# Antibody changes against a Lokiarchaeota SCP2 domain

The binder covers an acidic helix and loop, plus neighbouring hydrophobic side chains, on an SCP2 domain-containing protein from a Candidatus Lokiarchaeota archaeon. All structures and binding outcomes here are computed, not measured.

Target: MVDMKLASEVKGLRDKGFGDDPKLVLKIFELMKQASAEIDDLQEELEDIDEFVGQMVVEDKDFKWWVKIGDGTFDYGEGESSDPSFTMSGNWETMGGLMSGEMIN

Starting antibody Fv: VH: EVQLQQSGPELVKPGASVKVSCKASGYSSTFYVIYWVKQNHGESLEWIAYIIHAFGIAFYNQKFQGKATVTLDKSSSTAFMHLNSLTSEDSAVYYCARKHRGFFFWGQGTLVTVSA VL: QAVVTQESALTTSPGETVTLTCRSSTGAVTEKNKANWVQEKPDHLFSGLIGVTSNRAPGVPARFSGSLTGDKAVLTITGAQTEDEAIYFCALSYSIDLVFGGGTKLTVL

In silico complex, binder last:
Amino acid sequence: MVDMKLASEVKGLRDKGFGDDPKLVLKIFELMKQASAEIDDLQEELEDIDEFVGQMVVEDKDFKWWVKIGDGTFDYGEGESSDPSFTMSGNWETMGGLMSGEMIN
Amino acid sequence: EVQLQQSGPELVKPGASVKVSCKASGYSSTFYVIYWVKQNHGESLEWIAYIIHAFGIAFYNQKFQGKATVTLDKSSSTAFMHLNSLTSEDSAVYYCARKHRGFFFWGQGTLVTVSA
Amino acid sequence: QAVVTQESALTTSPGETVTLTCRSSTGAVTEKNKANWVQEKPDHLFSGLIGVTSNRAPGVPARFSGSLTGDKAVLTITGAQTEDEAIYFCALSYSIDLVFGGGTKLTVL
Repeated sequence: MVDMKLASEVKGLRDKGFGDDPKLVLKIFELMKQASAEIDDLQEELEDIDEFVGQMVVEDKDFKWWVKIGDGTFDYGEGESSDPSFTMSGNWETMGGLMSGEMIN
Repeated sequence: EVQLQQSGPELVKPGASVKVSCKASGYSSTFYVIYWVKQNHGESLEWIAYIIHAFGIAFYNQKFQGKATVTLDKSSSTAFMHLNSLTSEDSAVYYCARKHRGFFFWGQGTLVTVSA
Repeated sequence: QAVVTQESALTTSPGETVTLTCRSSTGAVTEKNKANWVQEKPDHLFSGLIGVTSNRAPGVPARFSGSLTGDKAVLTITGAQTEDEAIYFCALSYSIDLVFGGGTKLTVL
């Protein structure tokens, strides 16, 4: 079941941003993980994606996270992945902007 | 019978930008993955990007990072690909394709010609 | 980056069985590469034929089949017809990357 308190928090974060706390992006990925476990049509879409691991690095905040998408699954975690398919790096101003207002892009 | 209809051909000058549209229609699931593919001079194919409909998140071939930006308008069921800073090497036919249950369903292609 | 290699051209005759191959520069093609076969007919008419190595797309004639043979993905056309004259691309998945072969031009005389 998707946590509706989390959904409300994520909406607020996407509308207003994450401030100086990059760890708040993990709430977005937690919501996506819950949704992907509960929604059949989303699971079906994820089966149409070949599995990969994206590594995200916020250089000026010493913060990293990874996301695993595909083969019907969605997973994430804080820190480093052992074998990422790609790495995206940047400062928090850039990375936080992408996550708050432009995540669709 | 999913159909993908792309916008018409584009003739543009070097340094300009283009935006190609891809409208999905027909019976389909609520969510679907759209791939974008470049065909060079009627020969080689290269994937550019794909976008996950449910999340609105795009993933890119490293070769096209910074060149292409893909987006989705859920209300009109239309995906878009924006190509910036065009050069003659960007002249190609560009396709959108829906991947569904392991199969690709192709749009008709959009010819982009970059000419001085 | 991985290179996917196909025969550049093959010639067959109506009624014959023809086999198109798809090789990976990184090693043997496996089920994880989710081999995909796409047909291009004149005027850039692309149609998906096979996905996930062997699954035939809806409406695709039964004469088309996909498999893994040895270290390659294979498209087999059993009883080729003149309308099968086309260019056939394979695509292999490498995690986030989708890599197309150069295409095989099949002539049916």

Numbering runs sequentially along each chain, without an antibody scheme. Binder residues are marked heavy or light; all others are the target's. The baseline is the best design so far.

## 1. Heavy 59 and 99

Methionine replaces heavy Phe59, which rests on Phe52, Ile69 and Phe86, and tyrosine replaces heavy Lys99, which pairs with Asp50. Predicted binding is weaker. The salt bridge disappears and methionine misses Ile69; either loss could matter.

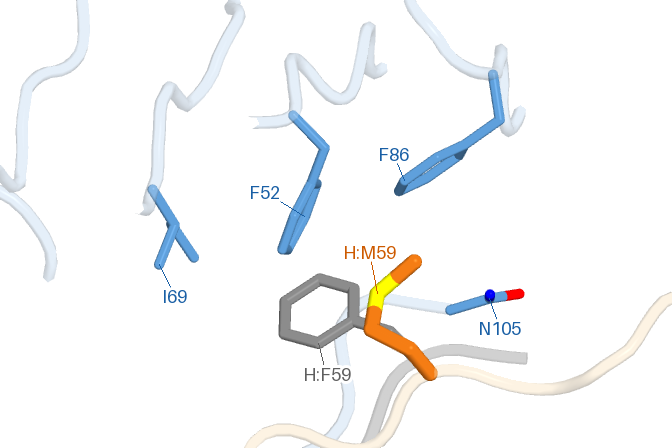
Methionine at heavy 59 with Phe52, Ile69, Phe86 and Asn105 (old side chain gray, new orange, target blue). In every panel, a dashed line is a polar contact in that particular model; the text goes by what most predictions agree on, which may be fewer bonds.

## 2. Heavy 30 and 50

Arginine replaces heavy Thr30, hydrogen-bonded to Asp41, and valine replaces heavy Tyr50, against Ile49. These changes yield a binder predicted to equal the baseline. Neither new residue holds a contact, but added packing on Met56 and Ile104 may compensate.

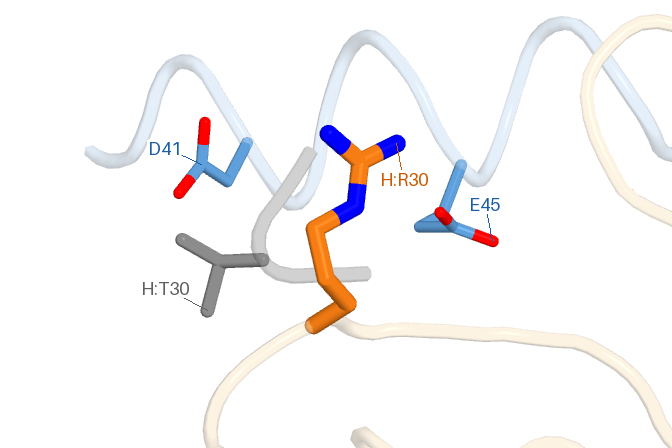
Arginine at heavy 30 with Asp41 and Glu45.

## 3. Heavy 33 and light 93

This mutant has glutamate in place of heavy Val33, against Glu45 and Ile49, and aspartate in place of light Ser93, bonded to Asp50. It badly underperforms the baseline in prediction. No reliable pose emerges, plausibly because the acidic surface repels the added carboxylates.

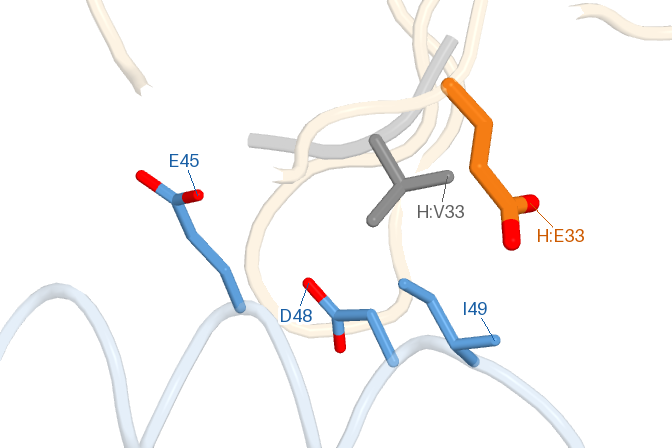
Glutamate at heavy 33 with Glu45, Asp48 and Ile49.

## 4. Heavy 31 and 99

Should tyrosine replace heavy Phe31, on Asp41, Leu42 and Glu45, and histidine replace heavy Lys99, Asp50's partner, predicted affinity holds steady. The pose shifts, tyrosine reaches Ile39 and histidine bonds to Asp48's backbone. That salt bridge seems replaceable.

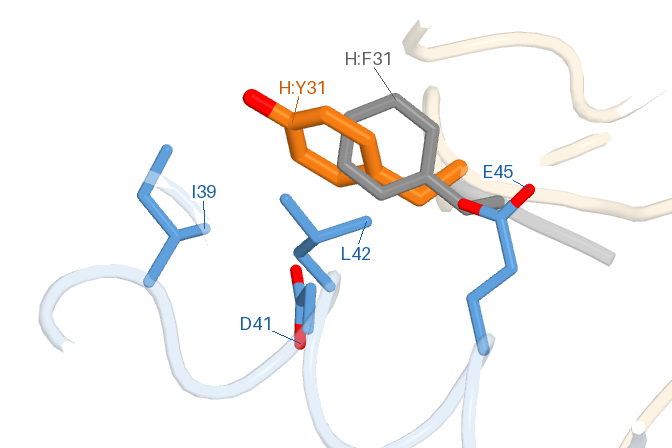
Tyrosine at heavy 31 with Ile39, Asp41, Leu42 and Glu45.

## 5. Heavy 31 and 52

Leucine replaces heavy Phe31, on the acidic helix, and lysine replaces heavy Ile52, against Glu45 and Ile49. The mutant is expected to bind less avidly than the baseline. Its pose is uncertain; losing a ring or burying a charge could be responsible.

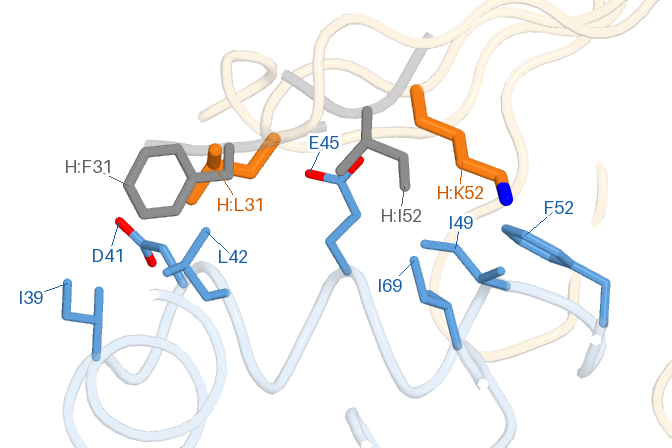
Leucine at heavy 31 and lysine at heavy 52 with residues including Leu42, Glu45 and Ile49.

## 6. Heavy 29 and 52, light 95

Threonine replaces heavy Ser29, grazing Glu44; valine replaces heavy Ile52, on Glu45 and Ile49; and isoleucine replaces light Ser95, bonded to Glu51's backbone and Ser85. Computed binding is weaker. Valine keeps its partners, but isoleucine trades both hydrogen bonds for Phe52 contact. Thinner packing elsewhere may also contribute.

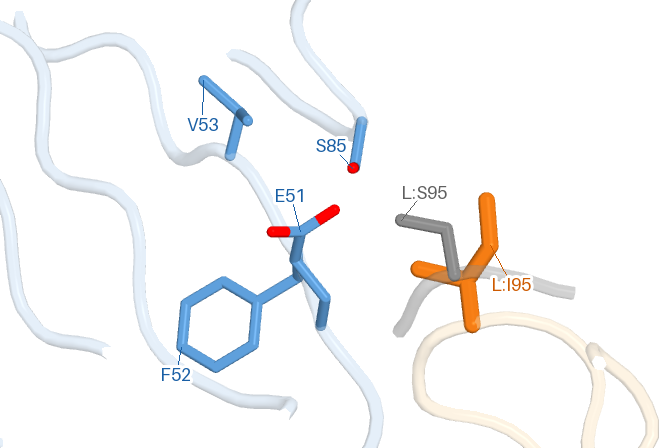
Isoleucine at light 95 with Glu51, Phe52, Val53 and Ser85.

## 7. Heavy 54 and 55

Serine replaces heavy Ala54, whose backbone bonds to Glu45, and tyrosine replaces heavy Phe55, among Met32, Leu42 and Phe74. The pair yields a tighter predicted binder and becomes the baseline. Serine adds a hydrogen bond to Glu45 while tyrosine stays on Met32 and Phe74, probably adding polar anchoring to hydrophobic fit.

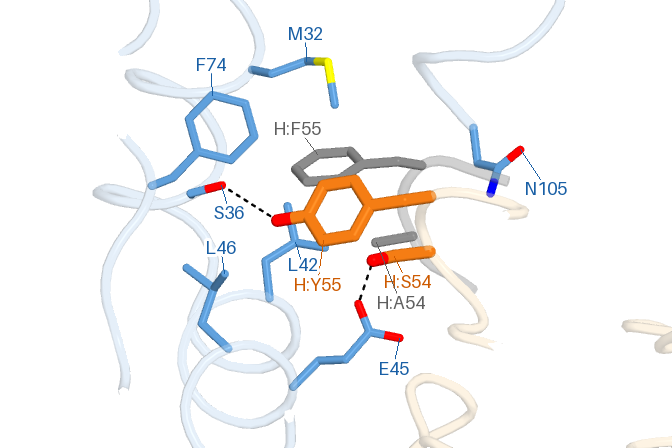
Serine at heavy 54 and tyrosine at heavy 55 with residues including Met32, Glu45 and Phe74.

## 8. Heavy 54 and 55 again

Glycine replaces heavy Ser54, bonded to Glu45, and phenylalanine replaces heavy Tyr55, on Met32 and Phe74. The mutant underperforms the baseline in the model. The pose shifts and heavy 52 to 54 release Glu45, suggesting that this anchor positions the loop.

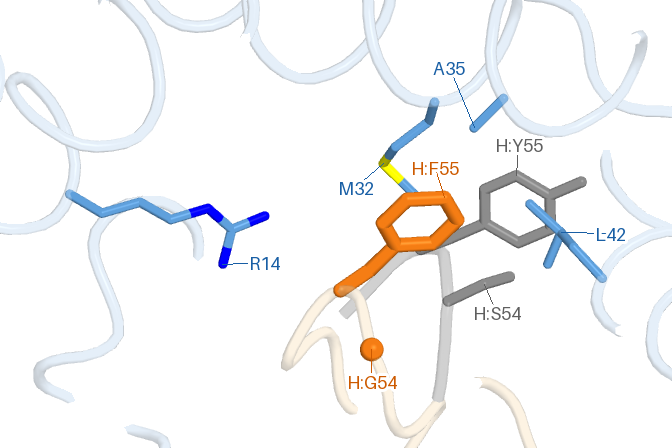
Glycine at heavy 54 and phenylalanine at heavy 55 with Arg14, Met32, Ala35 and Leu42, the old binder overlaid on the new pose.

## 9. Heavy 57 and 100, light 95

Leucine replaces heavy Ile57, now without steady contact; tryptophan replaces heavy His100, bonded to Asp48; and lysine replaces light Ser95, bonded to Ser85. Predicted affinity rises, and all three carry forward. Leucine meets Met32, while the others only brush the target. Heavy Lys99 trades Asp50 for Asp48's backbone. Added packing and favourable charge may both help.

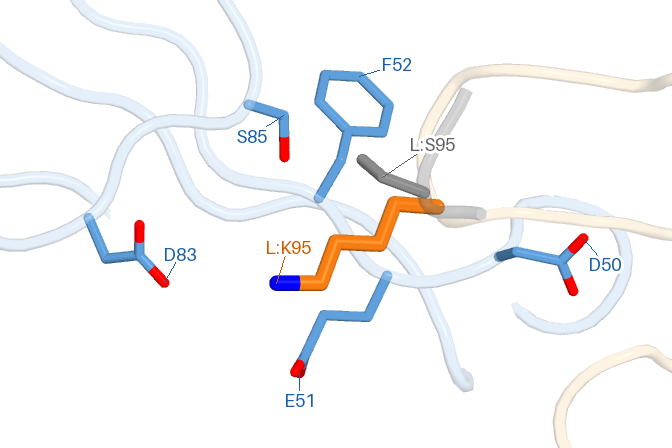
Lysine at light 95 with Asp50, Glu51, Phe52, Asp83 and Ser85.

## 10. Heavy 53 and 55, light 96

Asparagine replaces heavy His53, backbone-bonded to Glu45. Valines replace heavy Tyr55, now among Met32, Leu42, Leu46 and Phe74, and light Ile96, on Phe52 and Phe86. The mutant is expected to bind far less avidly. The pose shifts and all three positions lose their hold, with heavy Val55 moving to Met103. The combined losses probably explain the drop.

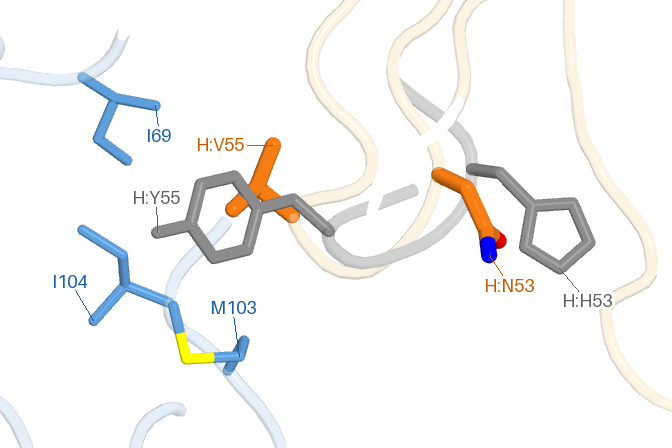
Asparagine at heavy 53 and valine at heavy 55 with Ile69, Met103 and Ile104, the old binder overlaid on the new pose.

## 11. Heavy 31, 50 and 102

Tyrosine replaces heavy Phe31, on Ile39, Asp41, Leu42 and Glu45; phenylalanine replaces heavy Tyr50, on Ile49; and asparagine replaces heavy Gly102, backbone-bonded to Asp48. Predicted binding is stronger, making this the baseline. Those contacts persist and heavy Phe50 also reaches Phe52. Extra aromatic packing may help, though no change is isolated.

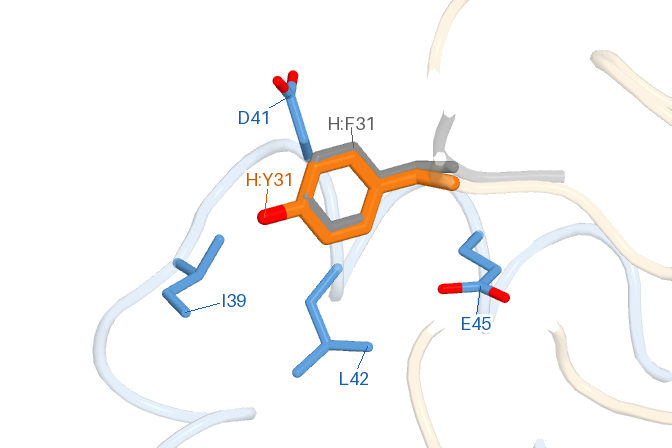
Tyrosine at heavy 31 with Ile39, Asp41, Leu42 and Glu45.

## 12. Heavy 34 and 56, light 98

Methionine replaces heavy Ile34 and arginine replaces light Leu98, both without steady contacts, while aspartate replaces heavy Gly56, grazing Glu102 and Ile104. The result is a binder predicted to be equivalent to the baseline. Arginine pairs with Asp50, but heavy Tyr32 loses a backbone bond to Glu45, perhaps cancelling any benefit.

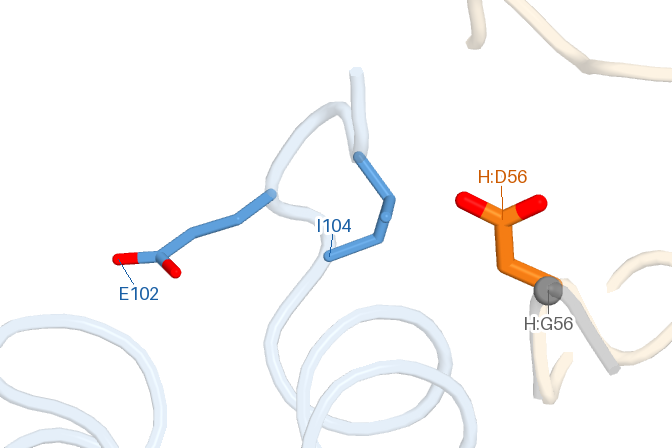
Aspartate at heavy 56 with Glu102 and Ile104.

## 13. Heavy 58 and 103, light 98

Proline replaces heavy Ala58, leucine replaces heavy Phe103 and arginine replaces light Leu98, none of which steadily touches the target. The mutant matches the baseline in prediction. The same exchange of contacts recurs, and stripping water from the new charge pair may limit its value.

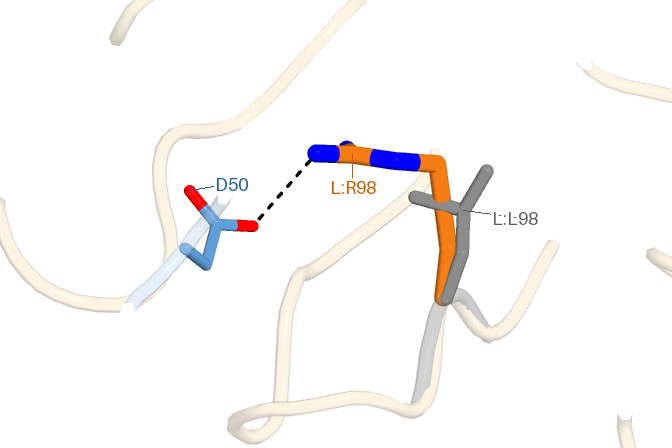
Arginine at light 98 with Asp50.

## 14. Heavy 55 and 57

Should methionine replace heavy Tyr55, which fills its hydrophobic site and bonds to Met32's backbone, and isoleucine replace heavy Leu57, on Met32, predicted affinity falls. Both still touch Met32, but methionine loses the hydrogen bond and Leu42, a plausible cost.

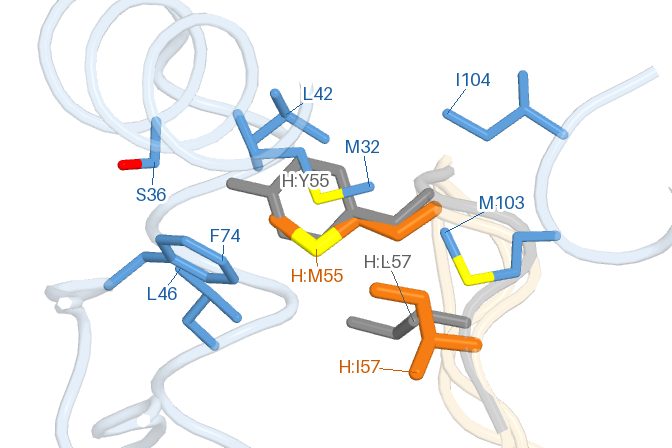
Methionine at heavy 55 and isoleucine at heavy 57 with residues including Met32, Leu42 and Phe74.

## 15. Heavy 31, 32 and 55

Arginines replace heavy Tyr31, along the acidic helix, and heavy Tyr32, backbone-bonded to Glu45. Glycine replaces heavy Tyr55, on Met32, Leu42 and Phe74. The mutant is expected to bind about as well as the baseline. Both arginines pair with Asp41, and heavy Arg32 also with Glu44, perhaps offsetting the lost ring. Glycine's backbone bonds to Arg14.

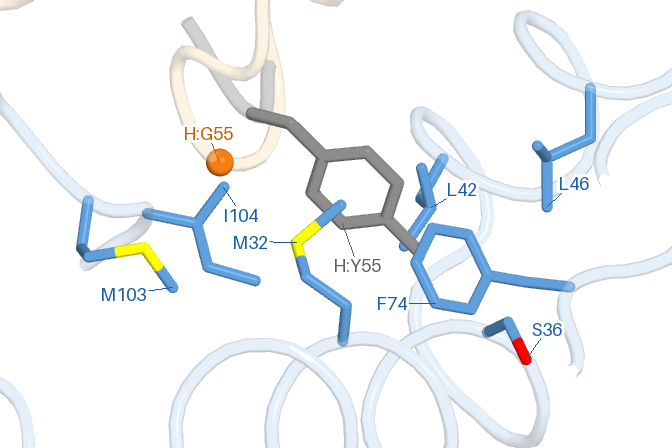
Glycine at heavy 55 with residues including Met32, Leu42 and Phe74.

## 16. Heavy 34 and light 34

Methionine replaces heavy Ile34, which has no steady contact, and threonine replaces light Lys34, paired with Asp50 and Asp71. Computed binding is stronger, and both changes carry forward. Threonine hydrogen-bonds to Asp50, while the lysine's salt bridges and heavy Arg101's bridge to Glu44 vanish. The contacts do not explain the gain.

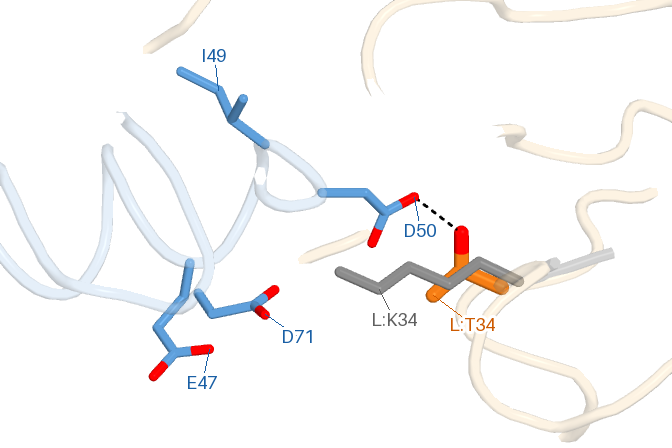
Threonine at light 34 with Glu47, Ile49, Asp50 and Asp71.

## 17. Heavy 50 and 101

Valine replaces heavy Phe50, on Phe52, and serine replaces heavy Arg101, backbone-bonded to Asp48. These yield a looser predicted binder. The backbone bond survives, but valine reaches only Ile49, which heavy Val33 and Ile52 release. Valine was tolerated in mutant 2, so the newer Phe52 contact or the lost charge may matter.

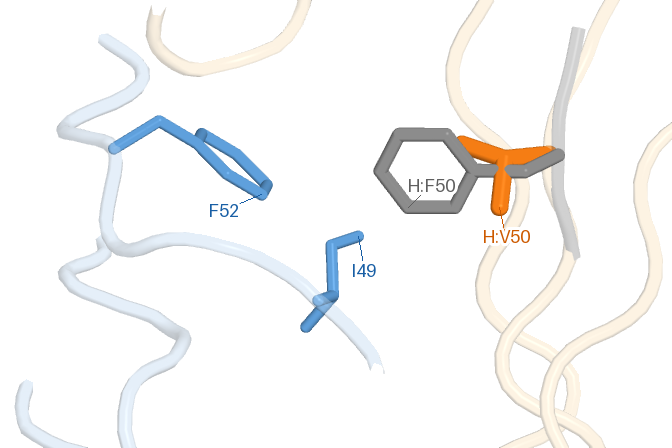
Valine at heavy 50 with Ile49 and Phe52.

## 18. Heavy 31, 32 and 55 again

Valine replaces heavy Tyr31, along the helix; phenylalanine replaces heavy Tyr32, grazing Glu45; and alanine replaces heavy Tyr55, on Met32, Leu42 and Phe74. The mutant underperforms the baseline in prediction. Phenylalanine's backbone bonds to Glu45, but valine misses Ile39 and Leu42, and alanine only skims its site. Unlike mutant 15, it has no new salt bridges that might compensate.

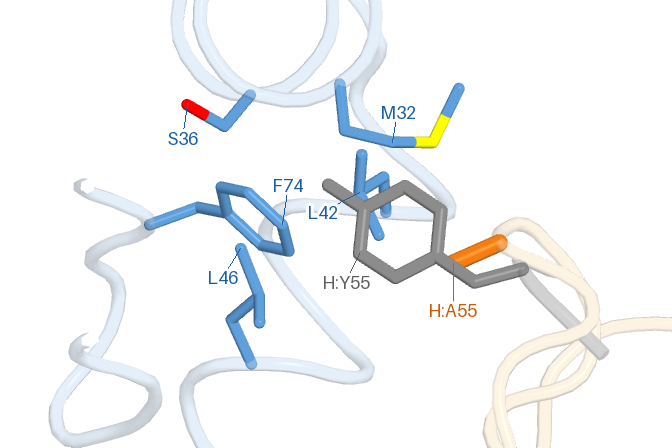
Alanine at heavy 55 with Met32, Ser36, Leu42, Leu46 and Phe74.

## What the predictions favour

The best design is mutant 16, which includes the changes from mutants 7, 9 and 11. It is predicted to bind far better than the start, with a confidently modelled interface.

Final sequence: VH: EVQLQQSGPELVKPGASVKVSCKASGYSSTYYVMYWVKQNHGESLEWIAFIIHSYGLAFYNQKFQGKATVTLDKSSSTAFMHLNSLTSEDSAVYYCARKWRNFFFWGQGTLVTVSA VL: QAVVTQESALTTSPGETVTLTCRSSTGAVTEKNTANWVQEKPDHLFSGLIGVTSNRAPGVPARFSGSLTGDKAVLTITGAQTEDEAIYFCALSYKIDLVFGGGTKLTVL

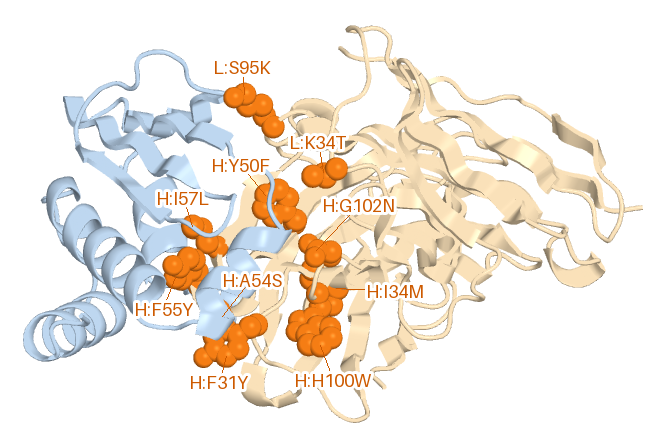
The final complex, with target pale blue, binder pale orange and changed side chains as orange spheres.

Although changes were tested in groups, the predictions favour hydrophobic packing framed by hydrogen bonds. Tyrosine suits heavy 31, along the helix, and heavy 55, among Met32, Leu42 and Phe74. Nonpolar heavy Val33 and Ile52 cover Ile49, while heavy Phe50, heavy Phe59 and light Ile96 gather around Phe52.

Among the acids, heavy Ser54 and the backbone of heavy His53 hold Glu45, heavy 99, 101 and 102 hold Asp48, and small hydroxyl side chains at light 34 and 93 meet Asp50. Extra salt bridges bring no dependable predicted gain. The predictions argue against placing acids at heavy 33 and light 93 together, putting charge at heavy 52, or shrinking the hydrophobic anchors without compensating contacts.